Scientist: The starting design is a 78-residue helical minibinder against a CBS domain-containing protein from Alphaproteobacteria.

Target: MSQHPYVKVEDVMTGNPHVIDGLATVRNAIDLMREHHVSSLVIERRHEGDEYGVVTVGDIAAHVASKDRSPERTSVYEIMSKPVLTIDVTMDIKYAIRMLNRFKLTRALVTRQGEMVGIVTLRDMVVRYTSDGSD

Starting design: PTLDELRQMAKEMLEEGIEKQEKRIANGELAEHEIRNYHKYVKMVRKFLELFAEDDDDFNKRLIIMRMIAALASLLAQ

Computed backbone of the complex, before any changes:
Amino acid sequence: MSQHPYVKVEDVMTGNPHVIDGLATVRNAIDLMREHHVSSLVIERRHEGDEYGVVTVGDIAAHVASKDRSPERTSVYEIMSKPVLTIDVTMDIKYAIRMLNRFKLTRALVTRQGEMVGIVTLRDMVVRYTSDGSD
Amino acid sequence: PTLDELRQMAKEMLEEGIEKQEKRIANGELAEHEIRNYHKYVKMVRKFLELFAEDDDDFNKRLIIMRMIAALASLLAQ
Repeated sequence: MSQHPYVKVEDVMTGNPHVIDGLATVRNAIDLMREHHVSSLVIERRHEGDEYGVVTVGDIAAHVASKDRSPERTSVYEIMSKPVLTIDVTMDIKYAIRMLNRFKLTRALVTRQGEMVGIVTLRDMVVRYTSDGSD
Repeated sequence: PTLDELRQMAKEMLEEGIEKQEKRIANGELAEHEIRNYHKYVKMVRKFLELFAEDDDDFNKRLIIMRMIAALASLLAQ
């Protein structure tokens, strides 16, 4: 068995991430996050040539809660990150961890041949990388 | 293409995108969230290009920059 197994982003990512329309309210985003126990959502592209966005609990804290704004009157596109770092399904998580940590990022979108297929977090990659399991 | 060639391409597209977006900002054509996202992305791209200037060439780094080029092209199309 290899001494240094190759673990891909695809093996760790959350596939089929929860998606929300950019015009949805921050309240809708909060409700969806609570329902599915997730801290981030993907924001749908406006058209095929557009980029996906991401909204996180951190974005809501920074731009809504801390600013005394109404979640009911704020749309997710107003507080989302877009564009976001995107990495390939085949990337070795060792490199992805190093890169995200270096740039103080907590997550990235994942693509296969340009198609968005998932989201990966630094937390999930670190947990997998440090696991004592053999495959 | 090599990492250095992709870095140069991304750098040129970034400068063109900056020029275009700064003109739109000066003309009042961008909303606050668009300006915020523009600044965040430009800052991230610059950091990656600077870091990779001194790094060894490898497939993963080339792939990251290729994705950045695609995102810059999307920004320029606006």

How does it sit?

Colleague: Every structure and outcome here is a computed prediction, with no binding measured. Binder helix 2 runs from target Y77 and E78 to a hydrophobic patch, where its F48 meets target L85, M99 and F103. Helix 3 lies against target residues including D88, M91 and Y95.

Scientist: What does K40G do in the opening round?

Colleague: It is predicted to be neutral, so the start remains the running best. Glycine gives up a hydrogen bond from helix 2 to target S81, while binder R67 gains contact with target T86. The lysine's bond seems dispensable.

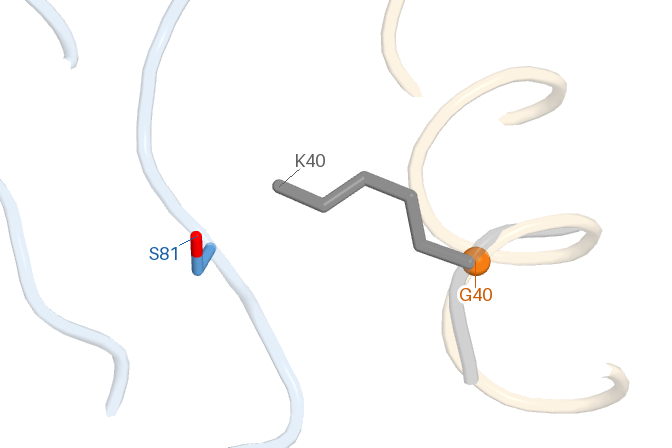
K40G beside target S81, with the old side chain gray, the new orange and target residues blue. Each close-up shows one of several predicted models, with close polar atoms joined by dashes; the text follows the consensus of the predictions, so the two can differ.

Scientist: And M44A, N60V and R67G?

Colleague: They are expected to reduce affinity, and the binder's placement becomes uncertain. Binder N60 lay against target M91 and Y95, while binder M44 and R67 only grazed the surface. Losing an amide and two long side chains could each matter.

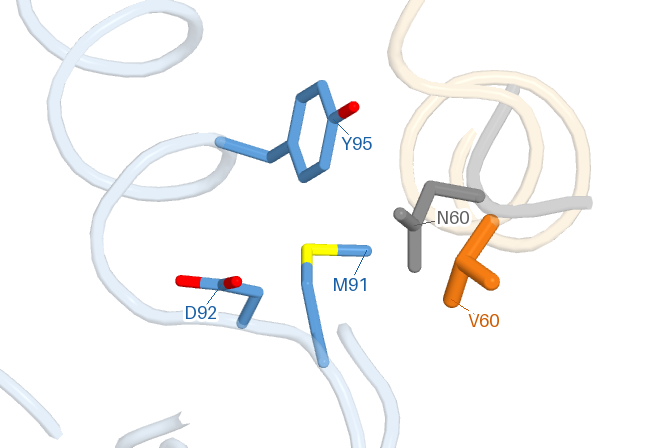
N60V overlaid on the earlier pose, near target M91, D92 and Y95.

Scientist: What about E19K, N37H and N60Q?

Colleague: The modelled interaction gets weaker, with no reliable docking. Binder E19, in helix 1, had no lasting contact, but N37 hydrogen-bonded to the backbone of target M80 and K82. Histidine may not reproduce that geometry, though the longer glutamine could also be responsible.

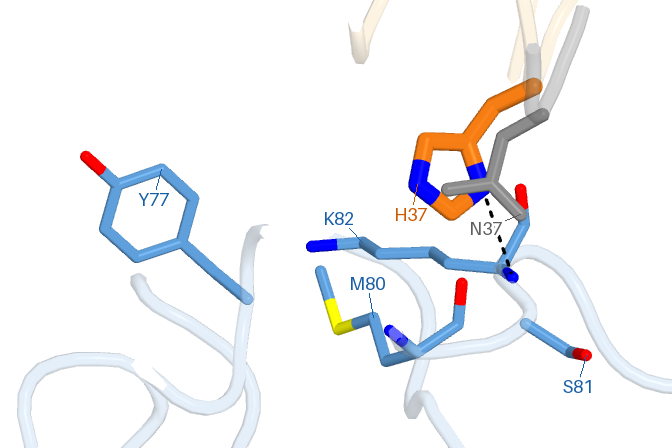
N37H with target Y77, M80, S81 and K82.

Scientist: How do N37R, M44W and R67S fare?

Colleague: They are predicted to destabilize the complex, leaving its arrangement unclear. The same backbone-binding asparagine is replaced, and helix 2 takes on two bulky residues. Crowding is plausible, but no edit is isolated.

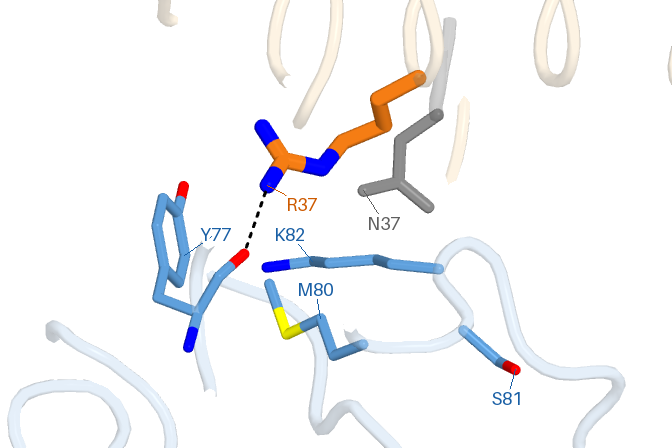
N37R beside target Y77 and M80 through K82.

Scientist: Then K47M, R67K and S74H?

Colleague: This round is predicted to diminish binding. Binder K47 touched target F103, and binder S74 hydrogen-bonded to the backbone of target G49. Histidine may fit that loop poorly, but without a dependable pose the cause stays open.

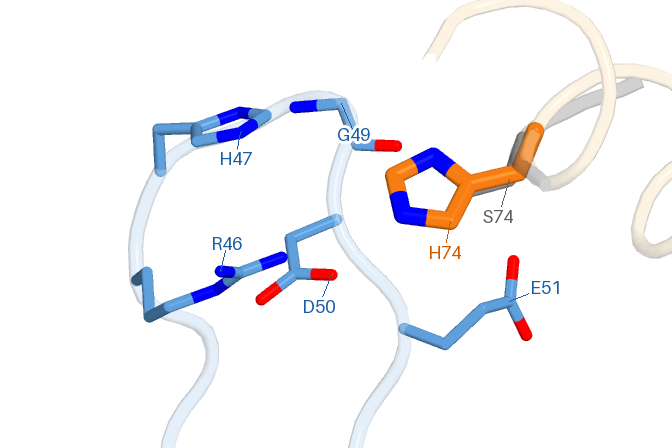
S74H overlaid on the earlier pose, near target G49, D50 and E51.

Scientist: What does I64M do alone?

Colleague: It is predicted to be deleterious. From helix 3, isoleucine nestled against target M91 and M99, and the variant has no trustworthy placement. Both side chains are hydrophobic, so the branched shape probably matters.

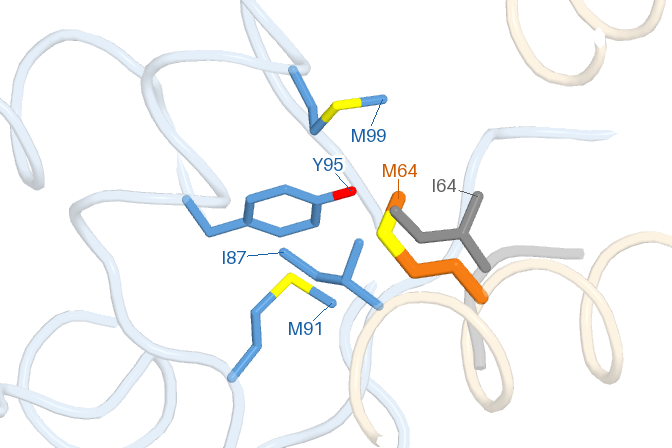
I64M among target I87, M91, Y95 and M99.

Scientist: And K40Y?

Colleague: That is expected to reduce affinity, and the docking becomes doubtful. Since glycine lost the bond to target S81 harmlessly, the ring's bulk is the likelier problem.

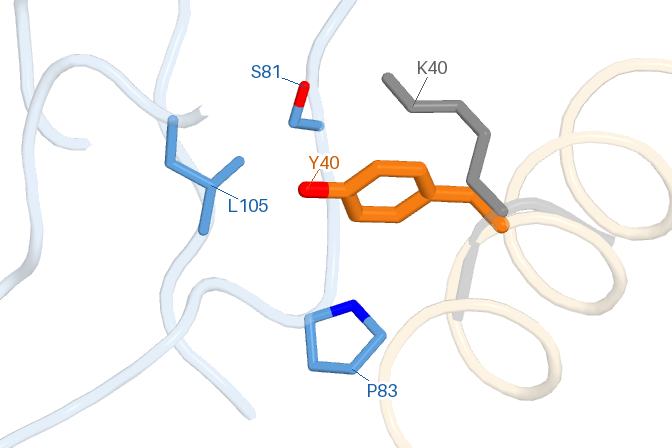
K40Y near target S81, P83 and L105.

Scientist: What happens with F48L?

Colleague: The modelled interaction gets weaker, and no clear pose emerges. Phenylalanine spanned target L85, M99 and F103, a patch that leucine is probably too small to cover.

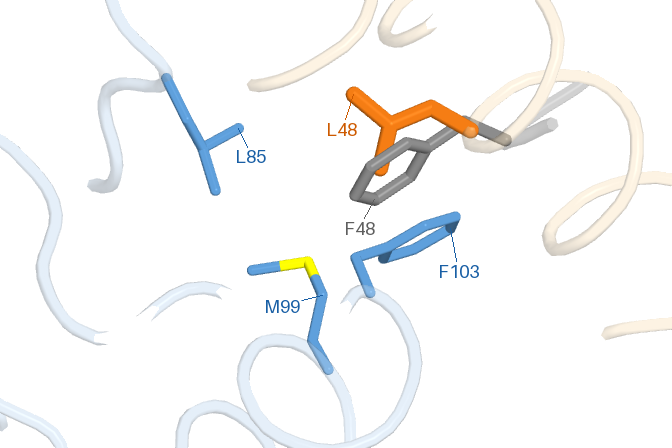
F48L facing target L85, M99 and F103.

Scientist: How about K47I?

Colleague: It is predicted to boost binding greatly and becomes the running best. Both side chains touch target F103, but an uncharged, branched one presumably suits that hydrophobic patch better. Binder M44 now reaches F103 as binder L51 leaves it, and binder R36 and D55 gain hydrogen bonds to target H63 and Y95, respectively.

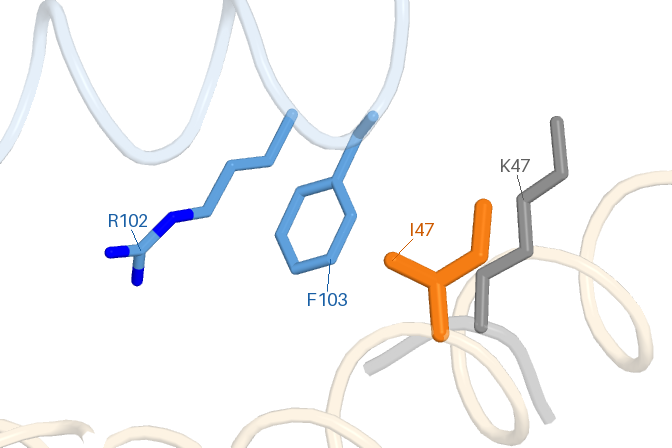
K47I beside target R102 and F103.

Scientist: On top of K47I, what do Q8K, K40N and D55T do?

Colleague: They are expected to enhance affinity substantially, and all are carried forward. Binder position 8 has no steady contact either way. N40 hydrogen-bonds to the backbone of target K82, replacing lysine's bond to S81. In the binder's loop, T55 stays against target Y95 but loses aspartate's hydrogen bond.

The pose shifts, bringing binder Y41 onto target E51 and binder M44 onto target P83 and V84, while bonds to target H63 and M80 disappear. The new seating may explain the gain, but no single edit can take the credit.

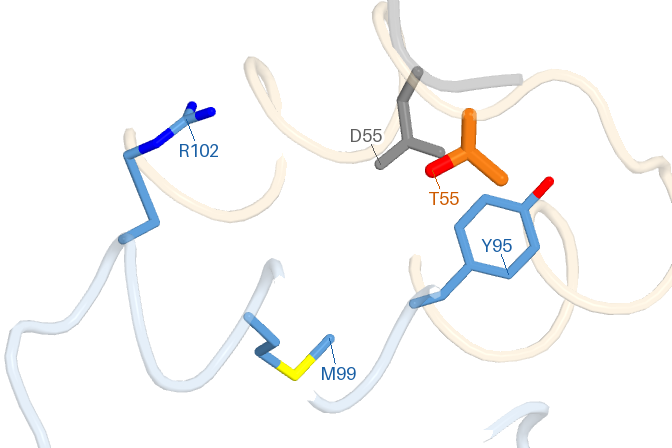
D55T with target Y95, M99 and R102.

Scientist: What of F48L, A53V and F59Y?

Colleague: They are predicted to destabilize the complex severely. Leucine keeps target F103 but loses L85 and M99, and tyrosine loses phenylalanine's contact with target T90. Binder position 53 makes no stable contact before or after. The pose moves, and a new salt bridge from binder K61 to target D92 apparently cannot compensate.

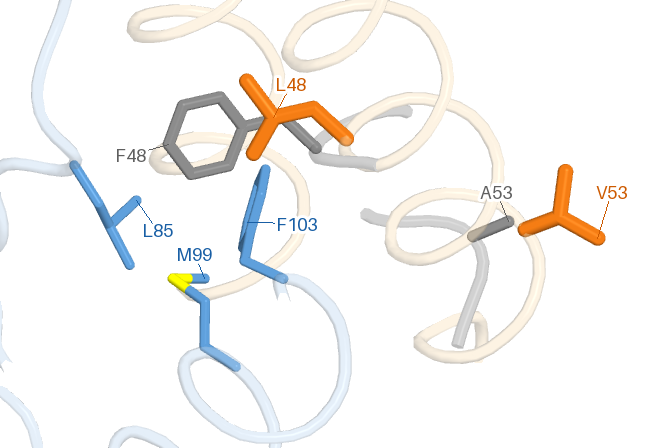
F48L and A53V with target L85, M99 and F103.

Scientist: And Y41W, I47E and F48K?

Colleague: The modelled interaction gets much weaker, with no credible placement. Binder Y41 rested on target E51 and P83, while binder I47 and F48 covered target F103. Putting charges on that hydrophobic surface is probably costly, and the larger tryptophan may contribute.

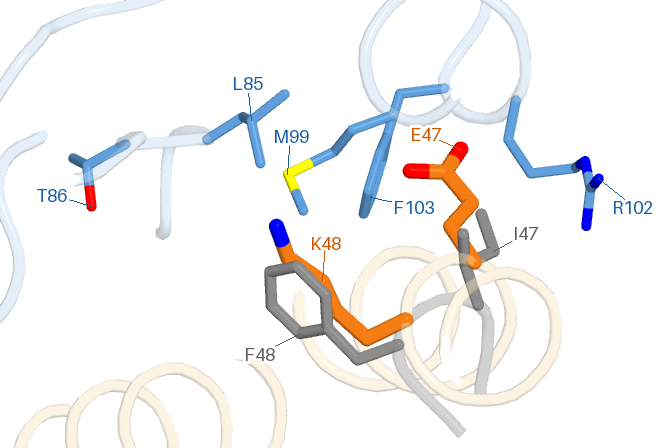
F48K and I47E overlaid on the earlier pose, near target L85, M99, R102 and F103.

Scientist: What comes of E54D, D56P and D57R?

Colleague: They are predicted to be strongly deleterious. D54 preserves the salt bridge to target R102, but both edited loop residues lose target Y95, including D56's hydrogen bond. Helix 2 also sheds some packing. Proline's rigidity or the charge reversal may reshape the loop.

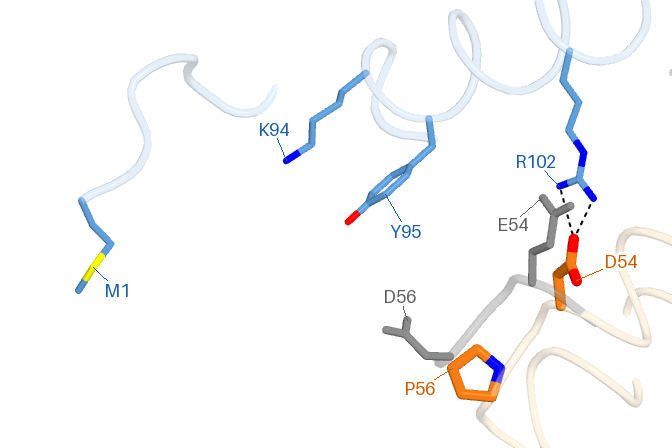
E54D and D56P with target K94, Y95 and R102.

Scientist: How do E15A, M44F and F48L compare?

Colleague: They are expected to reduce affinity sharply. Binder position 15 makes no sustained contact, and F44 keeps methionine's partners. L48 again loses target L85 and M99, and binder L51 loses target R98 and M99. F48L is the main suspect, given its effect alone.

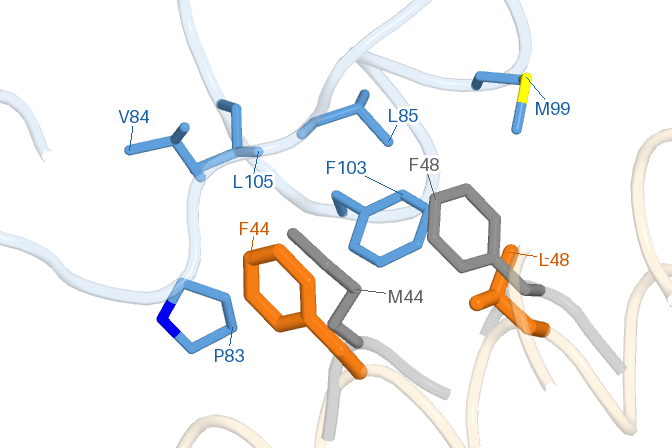
M44F and F48L with target P83, V84, L85, M99 and F103.

Scientist: What about E32L?

Colleague: Predicted binding is essentially unchanged, so the running best stands. This helix 2 glutamate only brushed target K67, and leucine finds no steady partner, suggesting a peripheral position.

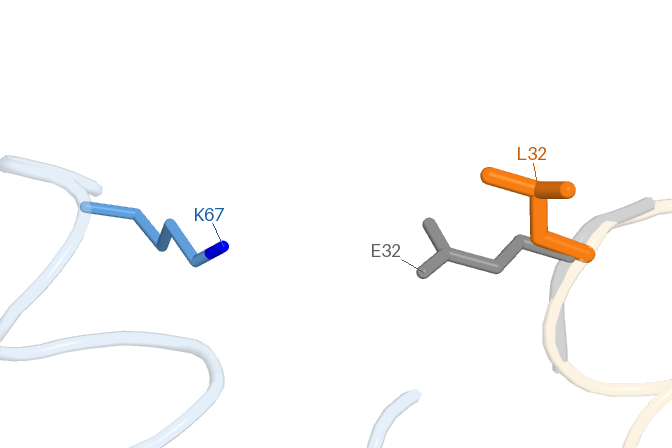
E32L near target K67.

Scientist: And I47V, F48W and L63Y?

Colleague: They are predicted to diminish binding. V47 and W48 retain their predecessors' partners, while Y63 adds hydrogen bonds to the backbone of target T86 and D88 and touches I87 and M99. Elsewhere, binder N37 loses target K82, binder L51 loses target R98, and the bond to target Y95 passes from binder D56 to T55. The contacts do not clearly explain the decline.

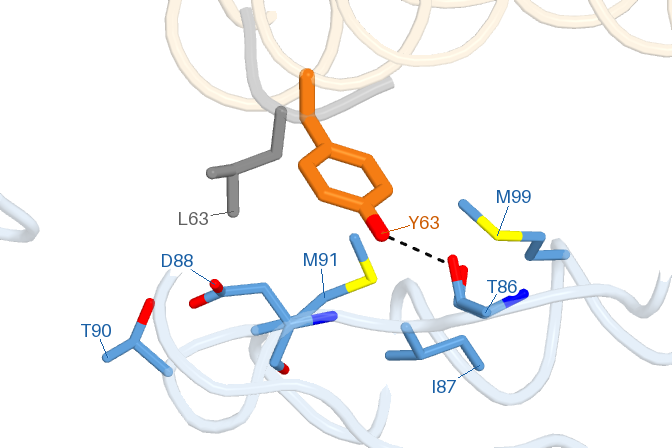
L63Y among target T86, I87, D88, M91 and M99.

Scientist: Which design ranks highest overall?

Colleague: The one carrying Q8K, K40N, K47I and D55T, which has a confidently modelled interface and is predicted to bind far better than the start.

Final design: PTLDELRKMAKEMLEEGIEKQEKRIANGELAEHEIRNYHNYVKMVRIFLELFAETDDDFNKRLIIMRMIAALASLLAQ

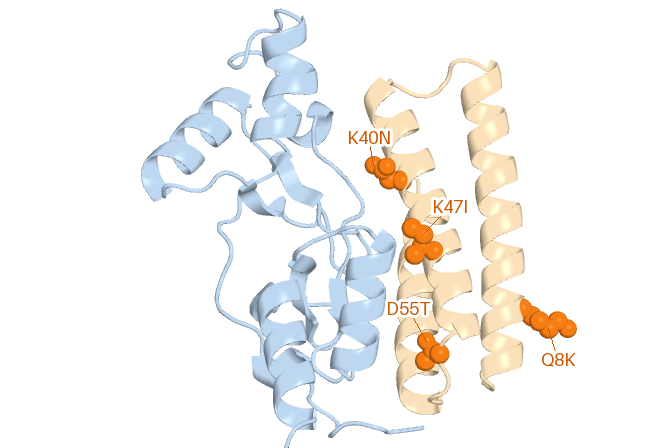
The whole final complex, with the target pale blue, the binder pale orange and side chains differing from the start as orange spheres.

Scientist: So what does this target want from a binder?

Colleague: The predictions favor a hydrophobic face on helix 2, with M44, I47, F48 and L51 covering the region around target L85, M99 and F103. Single edits support isoleucine over lysine at 47 and phenylalanine over leucine at 48. They also favor isoleucine over methionine at 64, though that comparison comes from the starting pose.

Around that core, they favor compact polar residues, binder N37 and N40, at target K82, and acidic binder E50 and E54 at target R102. The binder's T55, D56, D57 and N60 gather around target Y95, while its R67 forms a salt bridge with target E51. These preferences rest on contacts and grouped edits, so they are less certain.

The predictions argue against a bulky ring at binder position 40 and, more tentatively, against replacing N37, placing charges on the hydrophobic patch, or putting proline and arginine in the loop that meets target Y95.